Interviewer: What is the target?

Designer: The metal-binding domain-containing protein from Actinomycetota annotated as a mycothiol-dependent maleylpyruvate isomerase. The site spans helices, neighbouring loops and a little strand.

Interviewer: The target sequence is: MTTAAAEHRTVAGGFTDRVLGVAPDGWDAPAPVAGWVARDVVRHLVEWFPGFLKAGSGIDLPHGPSADEDPVAAWTVHSDAVQALLDDPATASRTLTNRHLGELPLDLAIDRFYTSDVFMHTWDLARATGQDEKLDPVRCAALLEGMLPMDEVLRASGQYGPRVEVADDADVQTRLLAFIGRTP

The starting binder, a nanobody, is: DVQLVESGGGLVQPGGSLRLSCAYSGSGFILIFADWYRQAPGKERELVAGILPNFLGSADSTNYADSVKGRFTISRDSAKNTVYLQMNSLKPEDTAVYYCNAFTFGSRGFGSYWGQGTQVTVSS

The two are predicted to dock like this:
Amino acid sequence: MTTAAAEHRTVAGGFTDRVLGVAPDGWDAPAPVAGWVARDVVRHLVEWFPGFLKAGSGIDLPHGPSADEDPVAAWTVHSDAVQALLDDPATASRTLTNRHLGELPLDLAIDRFYTSDVFMHTWDLARATGQDEKLDPVRCAALLEGMLPMDEVLRASGQYGPRVEVADDADVQTRLLAFIGRTP
Amino acid sequence: DVQLVESGGGLVQPGGSLRLSCAYSGSGFILIFADWYRQAPGKERELVAGILPNFLGSADSTNYADSVKGRFTISRDSAKNTVYLQMNSLKPEDTAVYYCNAFTFGSRGFGSYWGQGTQVTVSS
Repeated sequence: MTTAAAEHRTVAGGFTDRVLGVAPDGWDAPAPVAGWVARDVVRHLVEWFPGFLKAGSGIDLPHGPSADEDPVAAWTVHSDAVQALLDDPATASRTLTNRHLGELPLDLAIDRFYTSDVFMHTWDLARATGQDEKLDPVRCAALLEGMLPMDEVLRASGQYGPRVEVADDADVQTRLLAFIGRTP
Repeated sequence: DVQLVESGGGLVQPGGSLRLSCAYSGSGFILIFADWYRQAPGKERELVAGILPNFLGSADSTNYADSVKGRFTISRDSAKNTVYLQMNSLKPEDTAVYYCNAFTFGSRGFGSYWGQGTQVTVSS
């Protein structure tokens, strides 16, 4: 198991715990992303990644039921497929090729773009559904450090909103959430 | 959500020109890059052209499939949230459904979004 596969298992497991913990009427609760309810967090994670992966690596992921109909099954089918891909020893020699991003080891590309997205959205689902909002502070710190060089580019774009202000003594999770535009 | 809508397709004679537009909507994100793909019936979707915005430099980075180099030009207008594909010297083999794809980052995290496609038919 590569480091990326082990990290993804932990991160996706945390998101899965929140998926399984949603109360029967909880899937329509408002989420911290504008215009989303809780099921849209799942919809986002299962819908954007398969096309990205197919375009860059030629790999087809199976599709589960619609997140509109069954968000638990939608996540489970998708998450199991991503983890199985990462756990496959052949993945260590596969690449994701994108004309803008270059050629990346497939496991690194998944970790950088998908695992990080799952991690950040774990908070969104937890907040929407009244569950434990605590994220792993080590991964929070790593993500924040990795994204800080992009801050100037993001602000210069003119399309990314201002940083959410935080107290000078805020913990790393609060800093990460504010960086990505959440109000902790 | 981020939504992409392609337009500008149609029927054109060989040697003609078309300009495709991909309008993207939504807020709270940046466009990391955008690509035009095409898919002819019974074939795999293929990359045609890509653009990487340069928010800190002088010019965007662009790239093209060999089959369209010198005939197609990708560009963008950030004020209109639109990516364009200018297609000149069109050939029958350019006949396909053209799709735009955008890779984004922002308050929704990362995302890759596809439009529904616009038909281009080059026929005499």

How should I read the outcomes?

Designer: Every structure and binding effect here is computed, not measured. Mutations are always in the binder, numbered sequentially, and each mutant is compared with the current lead, the best design so far.

Interviewer: Verdict on p.Ser107Tyr with p.Ser112Asn?

Designer: Beneficial, by prediction, so both carry forward. In CDR3, Tyr107 keeps a backbone hydrogen bond to target Arg182, adds packing against target Tyr160 and Gly181, and bonds to the target's Gly161 backbone. Asn112, like serine, rests on target Trp48 and Phe52. This mutant alone cannot apportion the credit.

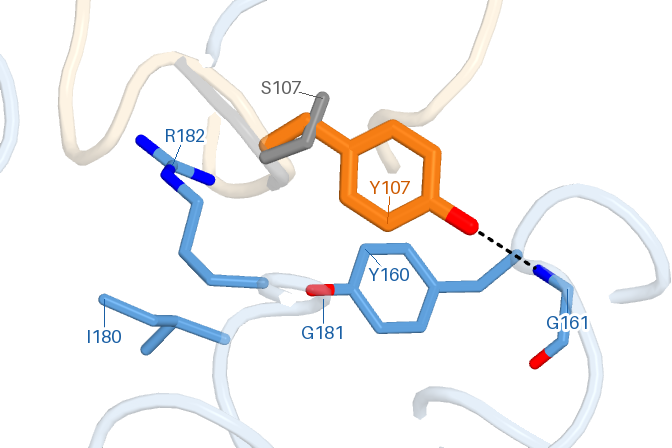
The p.Ser107Tyr site, old side chain gray and new orange, with target residues including Tyr160, Gly181 and Arg182 in blue. Here and below, any dashes link polar atoms that lie close in one sampled model; the discussion ignores those that don't recur across predictions.

Interviewer: With p.Gly111Trp, is binding tightened or loosened?

Designer: Greatly loosened, the model suggests. CDR3's Gly111 only grazes target His44 and Trp48, and tryptophan leaves no reliable pose. The loop may need glycine's smallness or flexibility.

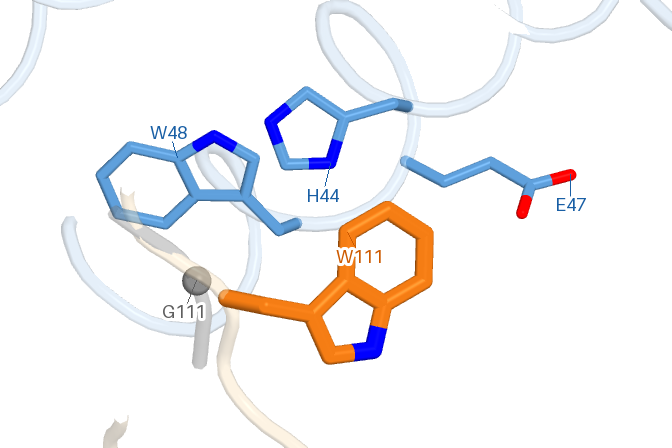
The p.Gly111Trp site with target His44, Glu47 and Trp48.

Interviewer: Would p.Tyr107Ser with p.Gly111Lys disrupt binding?

Designer: Yes, severe disruption is predicted, with no dependable placement. The pair removes the ring lying on target Tyr160 and puts a long, charged chain at the glycine position. Either could be responsible.

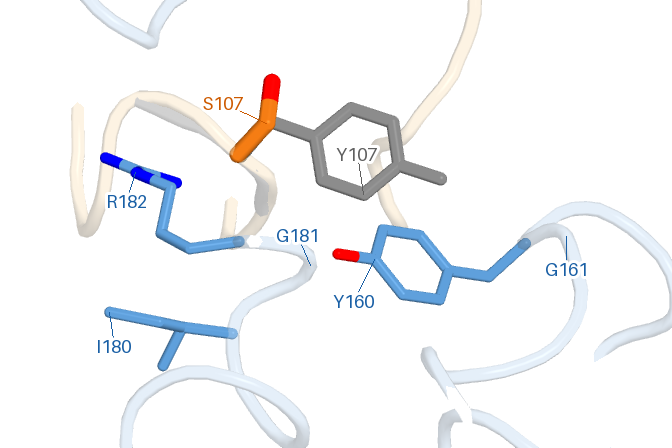
The p.Tyr107Ser site with target Tyr160, Gly181 and Arg182.

Interviewer: Does p.Tyr107Ser alone retain, exceed or fall short of the current lead's binding?

Designer: It falls far short in the prediction. The backbone bond to target Arg182 survives, but tyrosine's side-chain contacts vanish, as does binder packing on target Ala55 and Ala156. Serine perhaps offers too little nonpolar surface here.

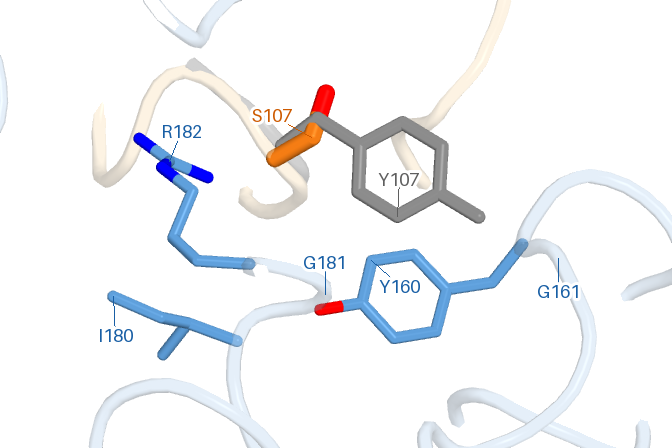
The p.Tyr107Ser site beside target Tyr160, Gly161 and Arg182.

Interviewer: If p.Phe55Tyr were made, would binding suffer?

Designer: No, predicted binding improves, and this becomes the current lead. The CDR2 ring stays against target Val153 and Ser157 but loses Ala156. A hydroxyl may suit this partly polar spot, though no new contact explains the gain.

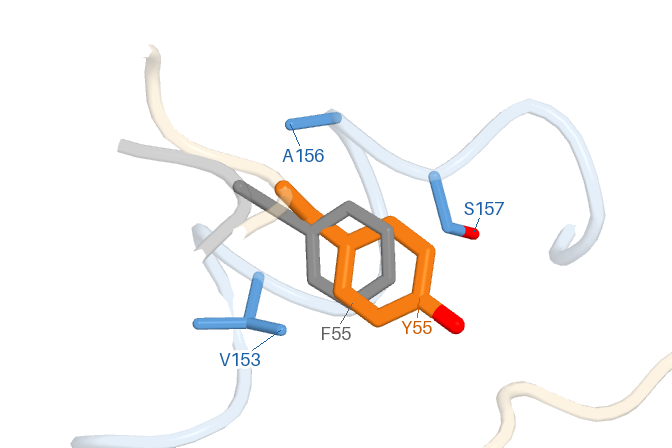
The p.Phe55Tyr site with target Val153, Ala156 and Ser157.

Interviewer: Verdict on p.Ile30Val, p.Tyr107Val, p.Phe110Trp and p.Asn112Ser together?

Designer: Computed to be beneficial, and all four are kept. Trp110 preserves backbone bonds to target His44, Trp48 and Asp117 and packing on Trp48, Phe113 and Asp117, while its larger ring also reaches Met150. CDR1's Val30 touches target Ser157 as well as Leu154. Val107 keeps only the bond to target Arg182, so tyrosine is dispensable in this combination, and Ser112 gives up a bond to the target's Phe52 backbone. No mutation can be credited individually.

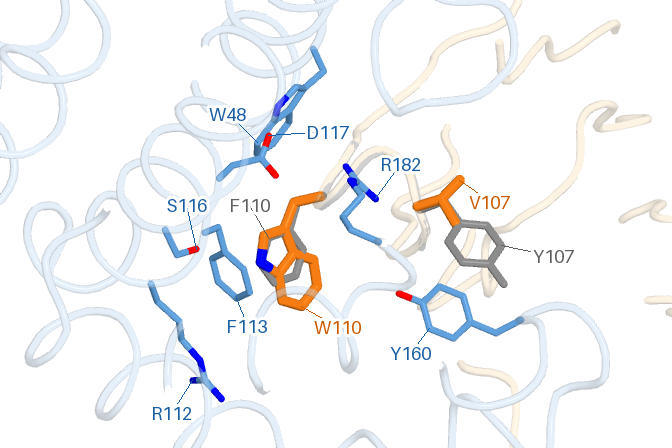
The p.Phe110Trp and p.Tyr107Val sites with target residues including Trp48, Phe113, Asp117 and Arg182.

Interviewer: With p.Ile51Leu, p.Tyr55Phe, p.Gly109Glu and p.Ser112Gly, is binding tightened or loosened?

Designer: Much loosened, by the look of the prediction, which finds no convincing pose. CDR2's Ile51 hardly meets target His100, while Tyr55 and Ser112 both provide packing. Glutamate at 109 could be repelled by nearby target Asp117, but it is only one suspect.

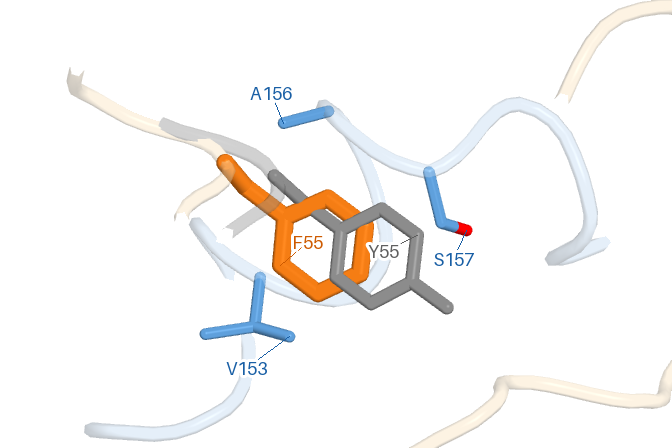
The p.Tyr55Phe site with target Val153, Ala156 and Ser157.

Interviewer: Would p.Phe29Tyr, p.Leu52Met, p.Val107Leu and p.Arg108Ser disrupt binding?

Designer: No, modelled binding looks undisturbed, and the current lead stays. Tyr29 gains a backbone bond to target Gln159, Met52 covers target His100 as leucine does, and Leu107 adds contact with target Tyr160 and Gly181. Ser108 keeps arginine's packing on target Trp36 and backbone bonds to His44 and His121, suggesting the charge is unnecessary.

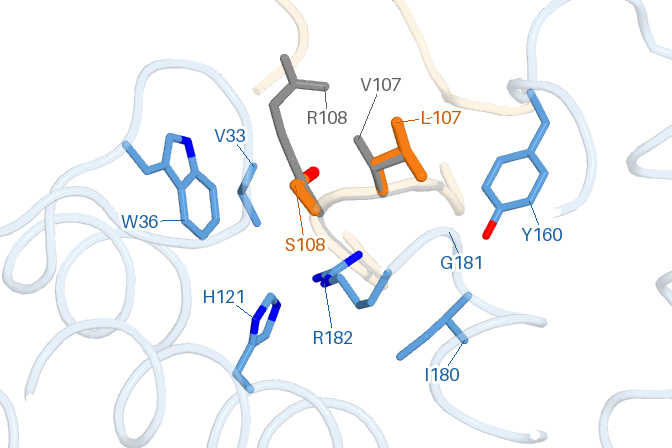
The p.Arg108Ser and p.Val107Leu sites with target residues including Trp36, His121, Tyr160 and Arg182.

Interviewer: How does p.Tyr113Arg measure up to the current lead?

Designer: Its predicted binding falls short. Either CDR3 side chain merely brushes target His44, with arginine also near Trp48, but binder Asp1 loses its salt bridge to target Arg43. The added positive charge might disturb that pairing.

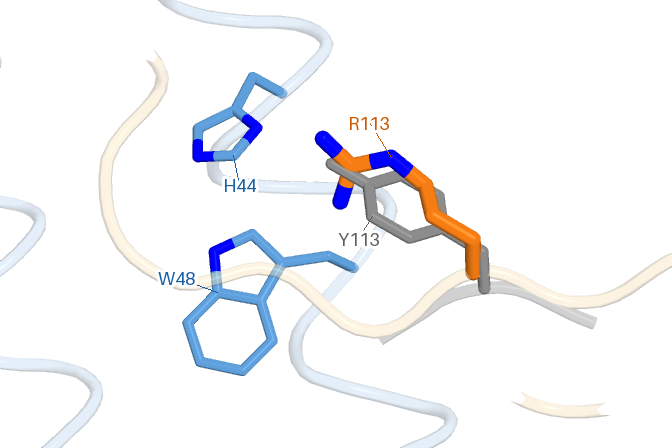
The p.Tyr113Arg site with target His44 and Trp48.

Interviewer: If p.Ile32Val, p.Tyr55Asn, p.Phe105Leu and p.Ser112Glu were made, would binding suffer?

Designer: Yes, it is expected to suffer badly, and no trustworthy pose emerges. Ile32 scarcely reaches target Met150, but Phe105 in CDR3 covers target Met147, Met150 and Leu154. Shrinking it, removing the ring at 55 or placing a charge beside target Trp48 and Phe52 could each be costly.

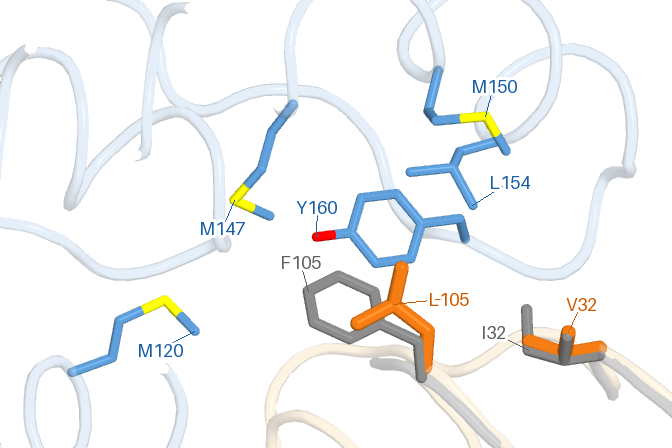
The p.Phe105Leu and p.Ile32Val sites with target residues including Met147, Met150 and Leu154.

Interviewer: Verdict on p.Phe33Ile, p.Tyr55Arg, p.Gly111Val and p.Tyr113Phe?

Designer: Highly detrimental in the model, with no credible binding arrangement. CDR1 loses the ring that sits on target Asn98, His100 and Leu101, CDR2 trades a ring for a charge, and Gly111 is replaced again. Their effects cannot be separated from each other or from the lost hydroxyl at 113.

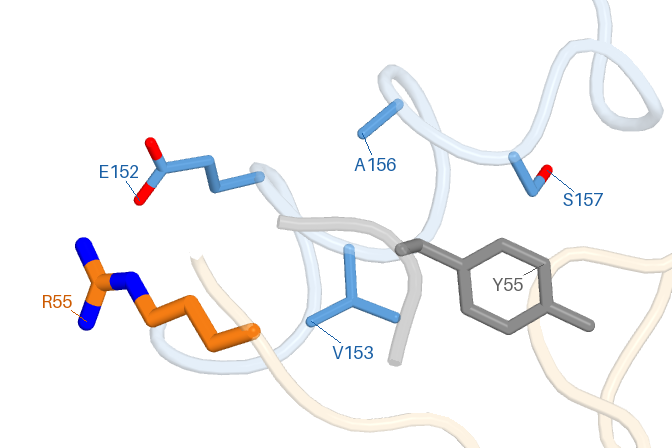
The p.Tyr55Arg site, laid onto the earlier design's pose, with target Glu152, Val153, Ala156 and Ser157.

Interviewer: Do p.Gly50Ser and p.Phe105Tyr together tighten or loosen binding?

Designer: They are predicted to loosen it considerably. Ser50 in CDR2 now presses on target His100, which loses its hydrogen bond with binder Asp35. Tyr105 keeps phenylalanine's partners, but binder Trp110 loses target Met150. Crowding at the histidine or a hydroxyl in a greasy patch could explain it.

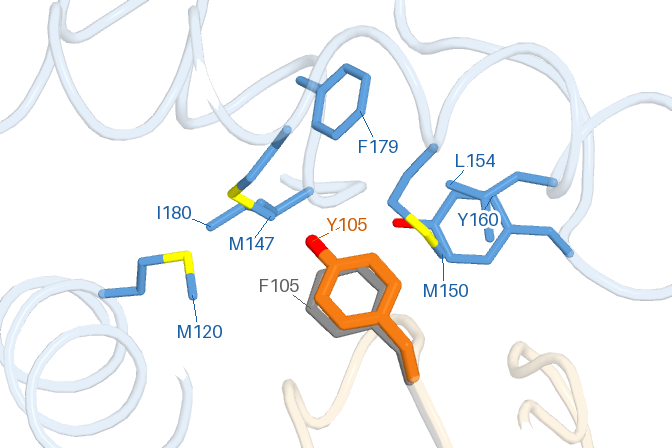
The p.Phe105Tyr site with target residues including Met147, Met150 and Leu154.

Interviewer: Would p.Phe33Pro with p.Leu52Tyr disrupt binding?

Designer: Yes, heavily, according to a prediction that cannot place the binder confidently. Both original residues lean on target His100. Proline removes an aromatic ring and constrains the backbone, while tyrosine adds bulk, so either might spoil that fit.

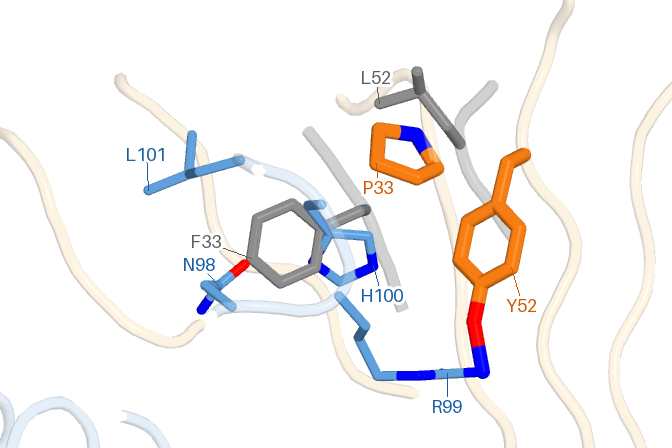
The p.Phe33Pro and p.Leu52Tyr sites with target Asn98, Arg99, His100 and Leu101.

Interviewer: Does p.Val107Met retain, exceed or fall short of the current lead's binding?

Designer: It retains it, as modelled, and is not adopted. Methionine keeps the backbone bond to target Arg182 and adds contact with Gly181. Nonpolar length beyond valine seems to bring little.

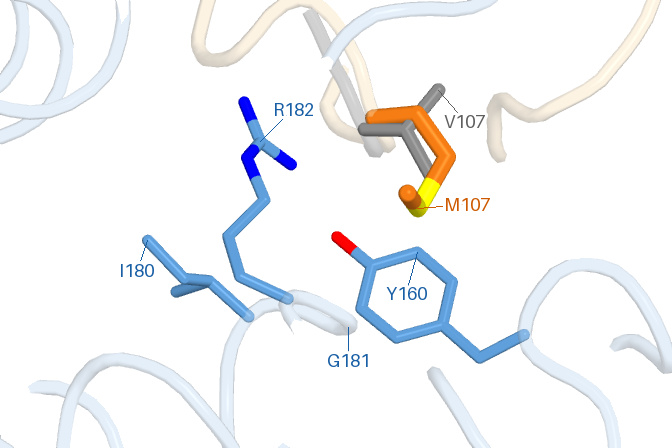
The p.Val107Met site with target Tyr160, Ile180, Gly181 and Arg182.

Interviewer: If p.Arg108Tyr were made, would binding suffer?

Designer: No, predicted binding holds steady, leaving the current lead unchanged. Tyrosine adds target Val33 to the Trp36 contact and preserves the bonds to His44 and His121. Those come from the binder's backbone, which probably explains the tolerance.

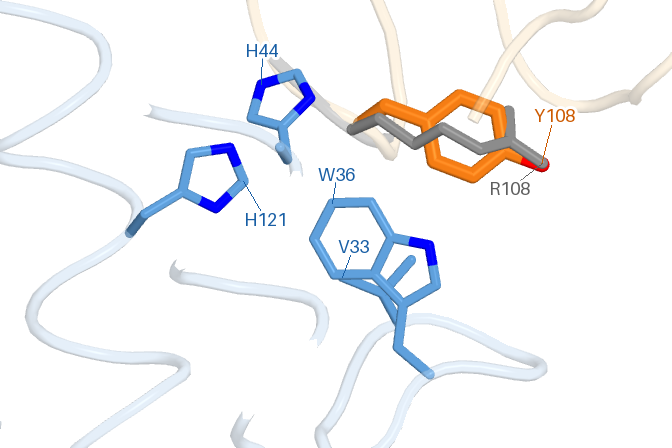
The p.Arg108Tyr site with target Val33, Trp36, His44 and His121.

Interviewer: Verdict on p.Phe105Val, p.Val107Tyr, p.Gly111Tyr and p.Ser112Phe?

Designer: Strongly detrimental, by computation. Val105 holds target Met150 but loses Met147 and Leu154. Tyr107 now meets target Val33, Tyr111 presses on His44, and Phe112 leaves Trp48 for Gly51 and Ala55 while keeping Phe52. The new rings may displace the loop, with their extra contacts failing to compensate.

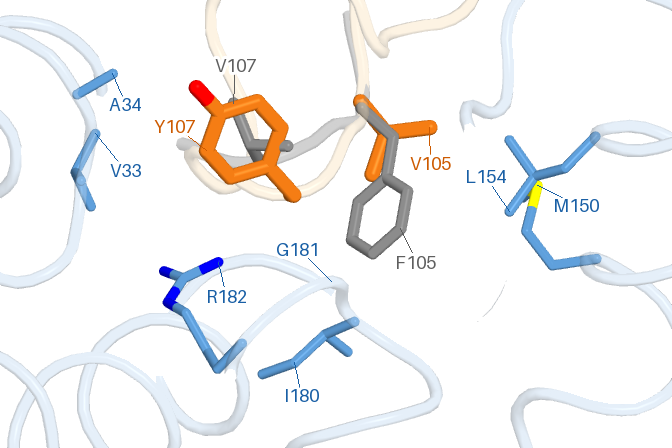
The p.Val107Tyr and p.Phe105Val sites with target residues including Val33, Met150, Leu154 and Arg182.

Interviewer: With p.Phe29Ile, is binding tightened or loosened?

Designer: Sharply loosened, in the prediction. Both CDR1 side chains only skim target Gln159, so direct contacts don't explain it. Binder Phe33 loses target Asn98 and Leu101, and binder Tyr55 loses target Ser157, hinting at a shift in the loops.

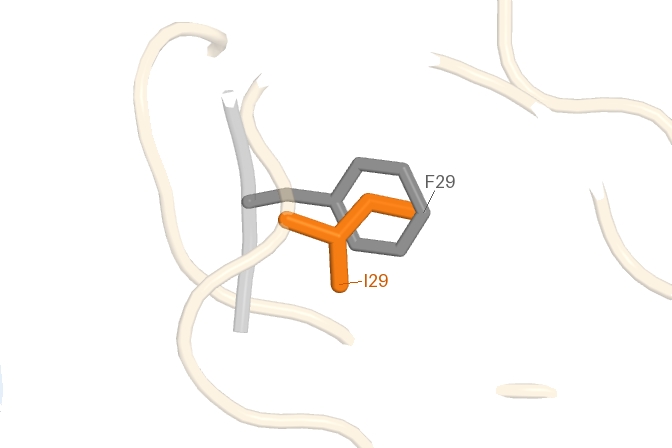
The p.Phe29Ile site, with no target residue close enough to draw.

Interviewer: Would p.Phe29Thr disrupt binding?

Designer: No, computed binding looks about the same, so it is not carried forward. Thr29 gains a backbone bond to target Gln159, while binder Asp1 loses its salt bridge to target Arg43. Threonine is branched like isoleucine, so neither branching nor losing the ring alone explains isoleucine's result.

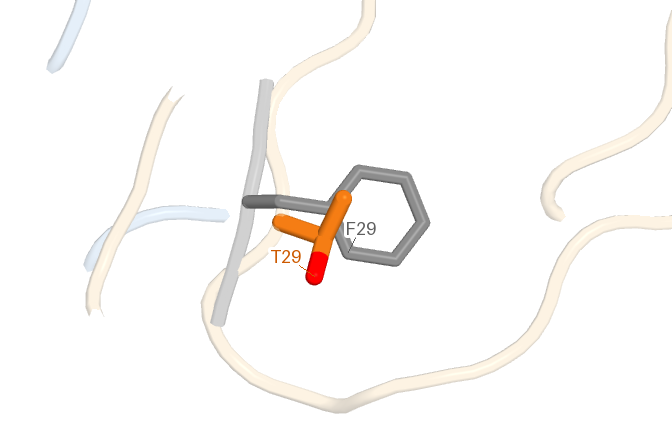
The p.Phe29Thr site, with no target residue near enough to show.

Interviewer: Which design is best overall?

Designer: The one carrying p.Ile30Val, p.Phe55Tyr, p.Ser107Val and p.Phe110Trp relative to the start. It is predicted to bind far better, with a confidently modelled interface. Its sequence is: DVQLVESGGGLVQPGGSLRLSCAYSGSGFVLIFADWYRQAPGKERELVAGILPNYLGSADSTNYADSVKGRFTISRDSAKNTVYLQMNSLKPEDTAVYYCNAFTFGVRGWGSYWGQGTQVTVSS

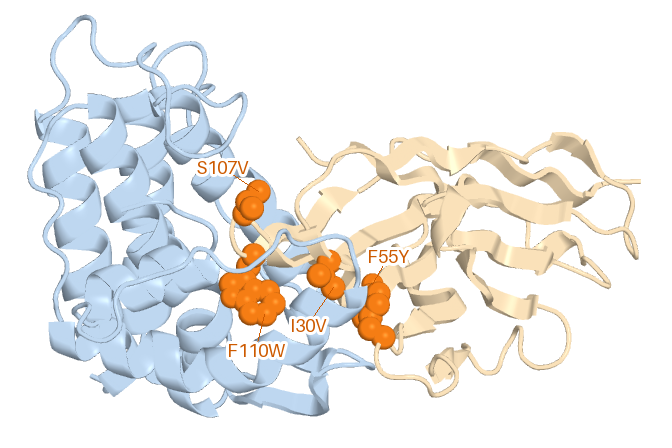
The final complex, target pale blue and binder pale orange, with side chains that differ from the start as orange spheres.

Interviewer: What does this target want from a binder?

Designer: The predictions favor a CDR3 with aromatic rings on hydrophobic helical surfaces: Phe103 on target Phe52 and Phe113, Phe105 on target Met147, Met150 and Leu154, and Trp110 on target Trp48, Phe113 and Met150. Backbone bonds from binder positions 107, 108 and 110 anchor that loop. Position 107 accepts several largely nonpolar side chains, and 108 tolerates varied chemistry.

Elsewhere, they favor tyrosine at 55 beside target Ser157, a modest hydrophobic residue at 30, and keeping binder Phe33, Asp35 and Leu52 around target His100. They disfavor tryptophan in place of Gly111, serine at 107, arginine at 113 and isoleucine at 29. Other replacements of Gly111, and changes to Phe33 or Phe105, also look risky, although that evidence comes only from combined mutations.